Side-chain preferences of a minibinder against a putative low-complexity protein

The target is a putative low-complexity protein from the Oscillatoriales, and the sequence used here may represent just one of its domains. The site is a surface of neighbouring loops that mixes aromatic rings, small residues and charged side chains. The binder is a helical miniprotein of 63 residues. All structures and changes in binding described here come from computational prediction, not from experiment.

Target sequence: MYLGSQRGTLMIGGTNKELKNVKARNLTIAVVVLTLCSSCASDRAHLKHLQENNQCQGCNLVGANLKDRVLGGANLRGSNLDRVDLSSSNLFFADLENASLEGARIHSAVLSTANLKGANLRNADLSSADLSSADFSYADLRGASFENADVSNANFFNAQLSGANFEGANLESSKMEGAIGFVSDPDIITETH

Starting binder sequence: MSKKDKKFLRFLKMFGKIADEQLKAAKDDPEKRKKLKKKIKKRLKDLIDQNEETVKSIIKKLQ

Co-folded model of the target and the binder:
Amino acid sequence: MYLGSQRGTLMIGGTNKELKNVKARNLTIAVVVLTLCSSCASDRAHLKHLQENNQCQGCNLVGANLKDRVLGGANLRGSNLDRVDLSSSNLFFADLENASLEGARIHSAVLSTANLKGANLRNADLSSADLSSADFSYADLRGASFENADVSNANFFNAQLSGANFEGANLESSKMEGAIGFVSDPDIITETH
Amino acid sequence: MSKKDKKFLRFLKMFGKIADEQLKAAKDDPEKRKKLKKKIKKRLKDLIDQNEETVKSIIKKLQ
């Protein structure tokens, strides 16, 4: 019955079963490795997807290098951009509603007219950025730096601003109603009359 | 026309370009296109409301 079937391959049922188990285990290990690489590749696949389609809703982009990118109008709603480098990137009109940008580098970026409603921007570096007409309503901006940023006409309605640095920032026509933790210099508060 | 007026008109021009690109990308999905149009209209309304004085200034200068 086994004439010609013995080409140096699986000859014995028990050996065949053990060899199948080794191959299955190796396939399982390969799947676990590919799954772990797929998790890394998911972050890289999310980055590639963003770059190709200008959208990545709910994506994991943690720590991604997005420096000097053209992302105008990008749909990044609910994405995780913690510690991303967006320095000098163009995010004009981008949708970042409910995104997390904790500790992100956004230095000198263009975020004019961006939607950042409800975003987590704790400890983000927004220094020297163009944030004119951006919507920060309900955003968590605790410890964020707006040093030398243009926040003219920006909306900070109900934003959390405790510890935020506005040194040198252009606050012309910005809306601060309900903002929490915005510390005014006592000499600047004269308009509260 | 002021620098603020010119900057806002550039915003509107870029807004229109991006909106057209997004709608073109959704041309084969009428339901997605309808939802996208609604979102674009809301974003434009919000942008106008945040720049109300500049918009009024521009409108007055165009009359």
């Amino acid at each position: 019955m086994y004439l010609g079937s013995q080409r140096g391959t699986l000859m014995i049922g028990g050996t065949n079963k053990e060899l199948k188990n080794v191959k299955a285990r190796n396939l399982t290990i390969a799947v676990v490795v590919l799954t772990l690489c797929s998790s890394c590749a998911s972050d890289r696949a999310h980055l590639k997807h963003l770059q190709e389609n200008n959208q990545c809703q709910g994506c994991n982009l943690v720590g991604a290098n997005l420096k000097d990118r053209v992302l105008g109008g990008a749909n990044l709603r609910g994405s995780n951009l913690d510690r991303v480098d967006l320095s000098s990137s163009n995010l004009f009109f981008a949708d970042l509603e409910n995104a997390s940008l904790e500790g992100a580098r956004i230095h000198s970026a263009v975020l004019s007219t961006a939607n950042l409603k409800g975003a987590n921007l704790r400890n983000a570096d927004l220094s020297s950025a163009d944030l004119s007409s951006a919507d920060f309503s309900y955003a968590d901006l605790r410890g964020a730096s707006f040093e030398n940023a243009d926040v003219s006409n920006a909306n900070f309605f109900n934003a959390q601003l405790s510890g935020a640095n506005f040194e040198g920032a252009n606050l012309e026509s910005s809306k601060m109603e309900g903002a929490i933790g915005f510390v005014s210099d006592p000499d600047i508060i004269t308009e509260t009359h | 026309m002021s620098k603020k007026d010119k900057k806002f008109l550039r915003f509107l021009k870029m807004f229109g370009k991006i909106a057209d690109e997004q709608l073109k990308a959704a041309k084969d999905d009428p339901e997605k296109r309808k939802k996208l149009k609604k979102k674009i209209k809301k974003r434009l309304k919000d942008l106008i409301d945040q720049n109300e004085e500049t918009v009024k200034s521009i409108i007055k200068k165009l009359q």

Each step makes substitutions in the binder and compares the result with the parent, the best design up to that point. The first parent is the starting design, which the model cannot place on the target with confidence.

Step 1 is F11→M + Q50→R, in the first and second helices respectively. Without a reliable starting complex, neither old residue has known contacts. Predicted affinity is much higher, and this variant becomes the parent. M11 now rests against target F92 and T113, while R50 lies against target S133 and hydrogen-bonds to its backbone. A flexible methionine may fit where a rigid ring does not, and arginine offers reach and hydrogen-bond donors, but the step cannot apportion the gain between them.

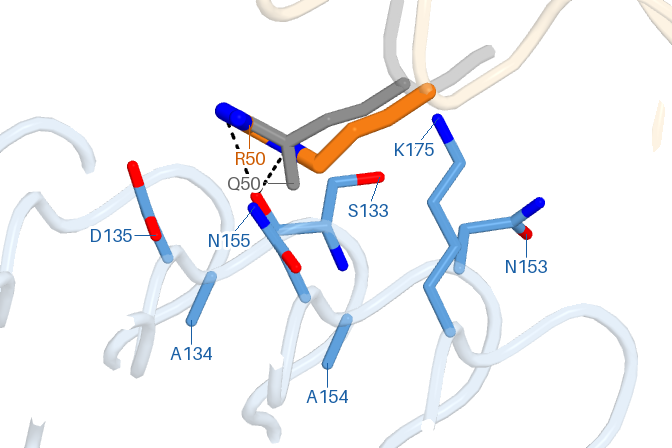
Binder Q50→R near target S133, N153 and N155, with the old side chain in gray, the new one in orange and target residues in blue. These views use one predicted model apiece and draw its polar contacts as dashes; the text goes by what most predictions agree on, which may be fewer bonds.

Step 2, M11→V, replaces the methionine that touches target F92 and T113. The variant is a much poorer predicted binder, and the parent stays. No dependable binding arrangement emerges. Valine is also hydrophobic, but it is short and branches close to the backbone, so it probably cannot span the distance to both target residues.

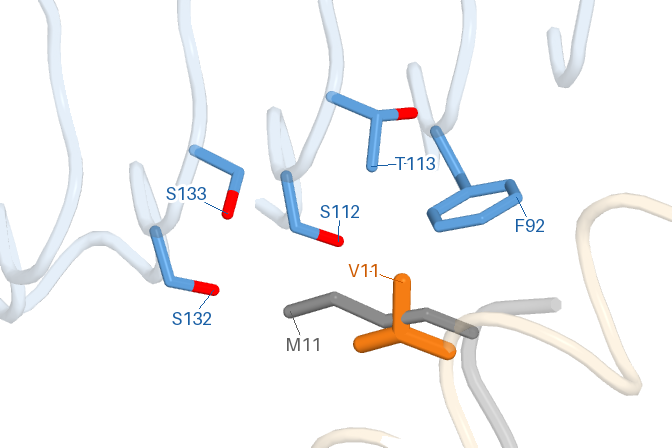
Binder M11→V beside target F92 and T113.

Step 3 combines I18→M + L47→I. In the parent, I18 of the first helix sits against target G72, F92 and F93, and L47 of the second meets target T113. The pair is expected to hurt badly and is dropped. The model can no longer position the binder reliably. Both substitutions preserve hydrophobicity and roughly preserve size, which suggests that shape matters at one position or both.

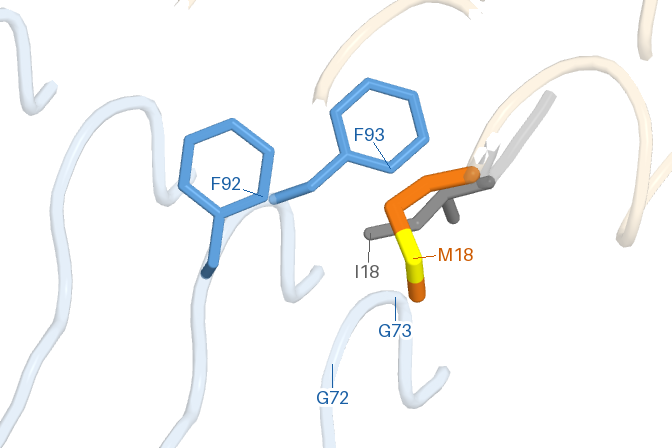
Binder I18→M with target G72, G73, F92 and F93.

In step 4, M14→E + R50→Q, the residues replaced are a first-helix methionine lying on target F92 and the arginine bonded to the backbone of target S133. Predicted affinity is lower, so the parent is retained. E14 still touches F92, and Q50 hydrogen-bonds to the backbones of target S133 and N153. A carboxylate beside an aromatic ring is a plausible cost, although the loss of arginine could also contribute.

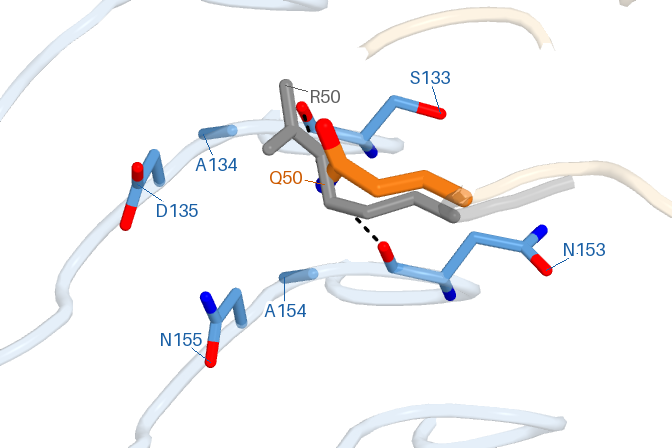
Binder R50→Q near target S133, N153 and N155.

Step 5 makes R50→A alone, changing the residue that lies along target S133 and bonds to its backbone. This is expected to be a far weaker binder, and it is set aside. Its placement on the target becomes uncertain. Alanine offers only a methyl group, so position 50 appears to need enough side chain to reach the target loops.

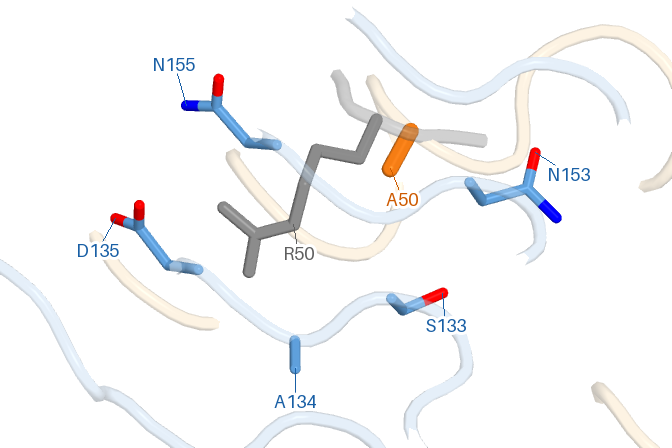
Binder R50→A near target S133, D135 and N153.

Step 6 is K4→W + L47→P. K4, near the start of the first helix, forms a salt bridge with target E172, and L47 contacts target T113. Predicted affinity is much lower, leaving the parent unchanged. The model finds no convincing complex. Tryptophan cannot replace the charge pairing, and proline, which lacks a backbone amide hydrogen, tends to disrupt a helix; either could account for the result.

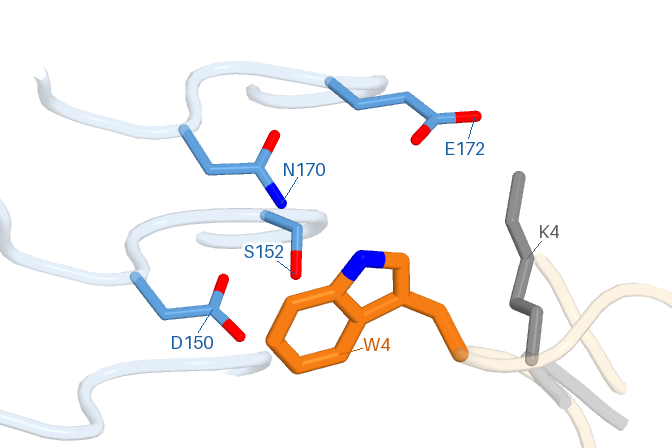
Binder K4→W, overlaid on the parent's pose, near target D150 and E172.

Step 7, F15→M, exchanges a first-helix phenylalanine that rests on target F93. The substitution is expected to help, and the variant becomes the new parent. M15 keeps the contact with F93. Elsewhere, binder R50 gains a contact with target N155, while binder K39 loses a salt bridge to target D95. The more pliable side chain may let the helices settle a little differently, though the contacts alone do not explain the gain.

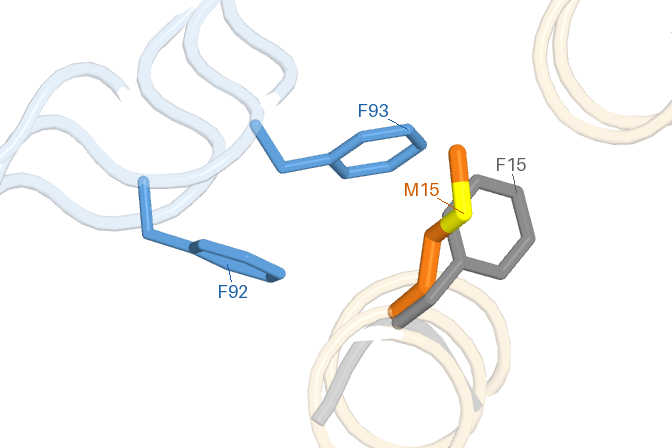
Binder F15→M beside target F92 and F93.

Step 8 is I18→L, at a residue that in this parent touches target G72, G73, F92 and F93. The result is a poorer predicted binder and is not carried forward. L18 retains G72 and both rings but loses G73. Since the two residues are isomers, the likely difference is the position of the branch: isoleucine branches next to the backbone and may fit more closely against the glycines.

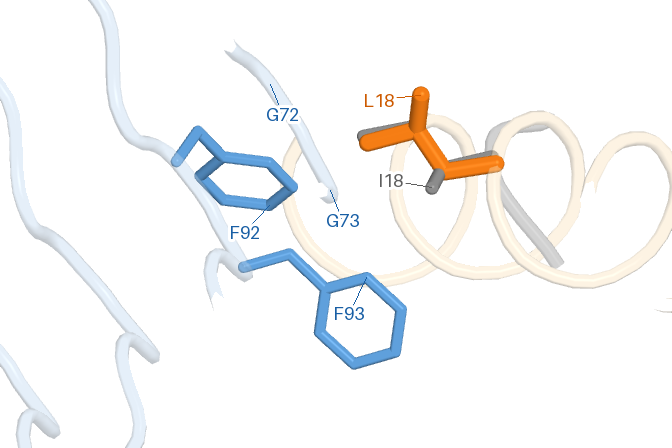
Binder I18→L among target G72, G73, F92 and F93.

Step 9 pairs I18→W + R43→M. I18 covers the same glycines and rings, while R43, in the second helix, lies on target F93 and hydrogen-bonds to the backbones of target F93, A94 and T113. Predicted affinity is far lower, and the parent stands. No reliable complex is obtained. Tryptophan may be too large for the space, and methionine cannot donate the arginine's hydrogen bonds, but these effects are not separated.

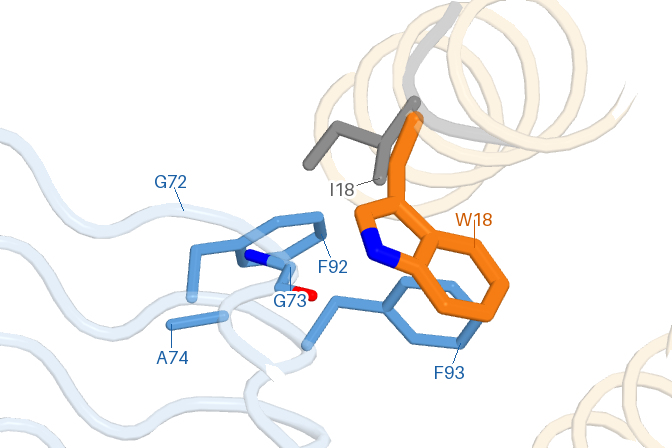
Binder I18→W, overlaid on the parent's pose, with target G72, G73, F92 and F93.

Step 10, R43→P + L47→F, changes that backbone-binding arginine together with the leucine on target T113. The combination is expected to hurt severely and is discarded. Where this binder would sit is unclear. Proline is the more obvious suspect, because it both removes the side-chain hydrogen bonds and strains the helix, although this step alone does not clear the phenylalanine.

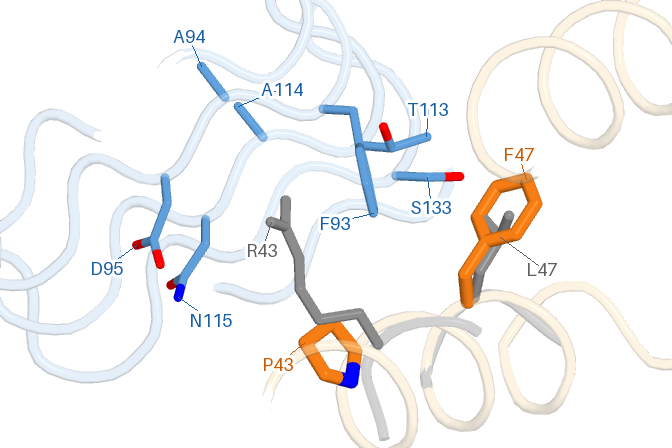
Binder R43→P + L47→F, overlaid on the parent's pose, near target F93, A94, T113 and S133.

Step 11 is L47→F + R50→M. L47 touches target T113, and R50 in this parent hydrogen-bonds to the backbones of target S133 and N153 and lies against N155. The variant is expected to be a stronger binder and takes over as parent. F47 reaches both T113 and S133. M50 rests on S133 and bonds to N153 through its own backbone, and binder M15 now also touches T113. Broader nonpolar coverage may outweigh the arginine's lost hydrogen bonds, though neither substitution can be credited alone. That F47 is acceptable here strengthens the case against proline in step 10.

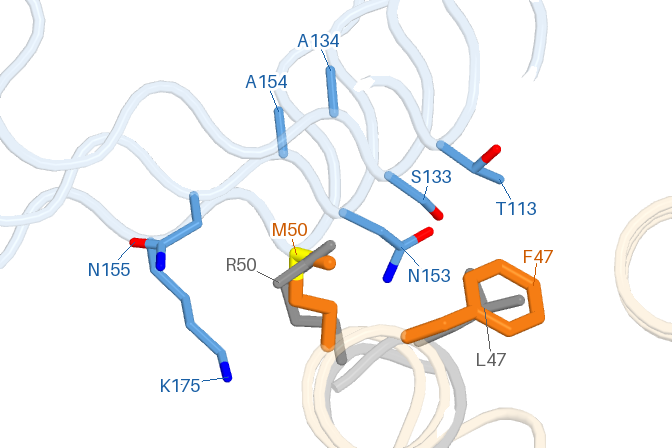
Binder L47→F + R50→M with target T113, S133, N153 and N155.

Step 12 makes I18→M by itself, where the isoleucine now contacts target G72, F92 and F93. Predicted affinity is much lower, and the parent is kept. M18 touches the same residues, so the contacts do not account for the difference. As with leucine, the missing branch near the backbone may loosen the fit. This substitution could also explain much of the loss in step 3.

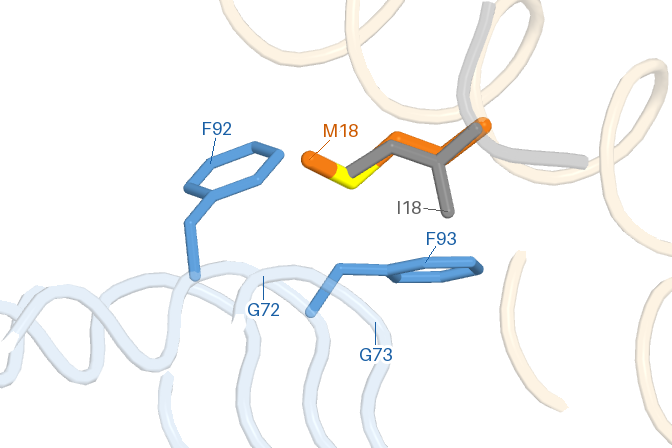
Binder I18→M beside target G72, G73, F92 and F93.

Step 13 is K7→A + R43→K. K7, in the first helix, forms salt bridges with target D130 and D150 and a hydrogen bond to target S132; R43 bonds to the backbones of target F93, A94 and T113. This is a far poorer predicted binder and is not adopted. The model cannot settle on a placement. Alanine has no group to make K7's polar contacts, while lysine at 43 keeps the charge but lacks arginine's broad array of donors. Either loss may be responsible.

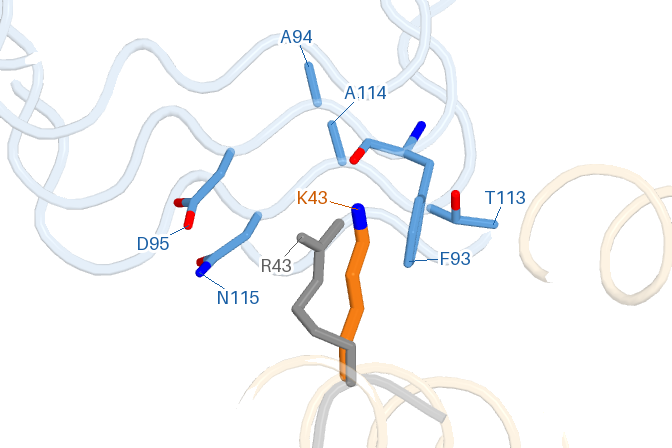
Binder R43→K, overlaid on the parent's pose, near target F93, A94 and T113.

Step 14, M50→N, replaces the methionine that rests on target S133 and makes a backbone hydrogen bond to target N153. The substitution is expected to hurt, so M50 remains. N50 gives up both contacts and instead hydrogen-bonds to target K175. Together with the alanine result, this suggests that a long side chain able to lie along S133 is worth more than a short polar one.

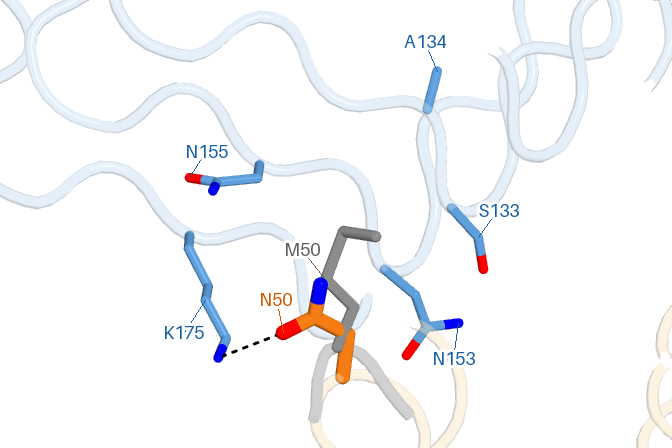
Binder M50→N near target S133, N153 and K175.

Step 15 combines K7→H + R43→N, changing the lysine paired with target D130 and D150 and the arginine bonded to the backbones of target F93, A94 and T113. Predicted affinity is far lower, and the parent is unchanged. No trustworthy complex results. Both replacements can form hydrogen bonds, but they are shorter, and histidine is mostly uncharged at neutral pH, so polarity alone seems insufficient at one or both positions.

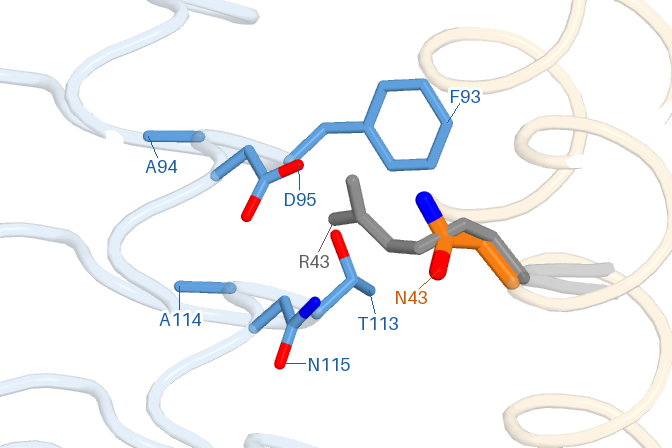
Binder R43→N, overlaid on the parent's pose, near target F93, A94 and T113.

The best design overall is that of step 11, which differs from the start by F11→M + F15→M + L47→F + Q50→M. It is expected to be a far stronger binder than the starting design, and its interface is modelled with confidence.

Final binder sequence: MSKKDKKFLRMLKMMGKIADEQLKAAKDDPEKRKKLKKKIKKRLKDFIDMNEETVKSIIKKLQ

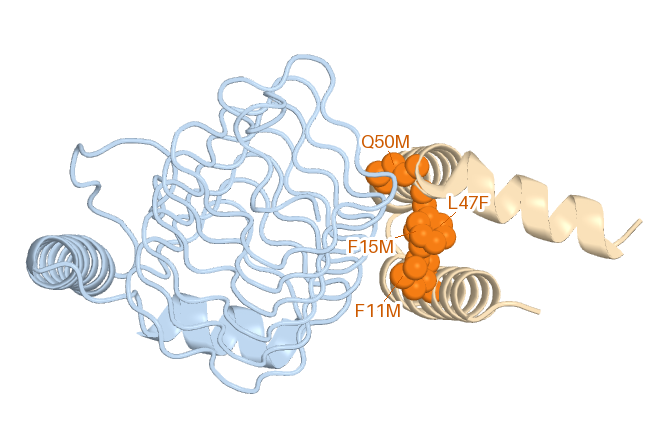
The whole final complex, with the target in pale blue, the binder in pale orange and the side chains that differ from the start as orange spheres.

For this target, the predictions favor a closely fitted hydrophobic face over F92, F93 and T113. On the binder's first helix, that means methionine at 11 rather than valine, methionine at 15 rather than phenylalanine, and isoleucine at 18 rather than leucine or methionine. M14 completes the face, though the evidence against glutamate there comes from a paired change. On the second helix, the favored combination is phenylalanine at 47 with methionine at 50, covering target T113 and S133. Short side chains at 50 are disfavored, and proline in this helix is best avoided.

Around that face, the predictions favor keeping long, positively charged binder residues: K4 for target E172, K7 for target D130 and D150, and R43 for the backbones of target F93, A94 and T113. Every variant that alters one of them is a much poorer predicted binder, but none alters one alone, so their individual importance is inferred. Binder Q22 and N51 add hydrogen bonds to target G73 and S133 respectively. Binder K39 and D46 lie near like charges, target R77 and D135, and whether relieving those repulsions would raise predicted affinity remains untested.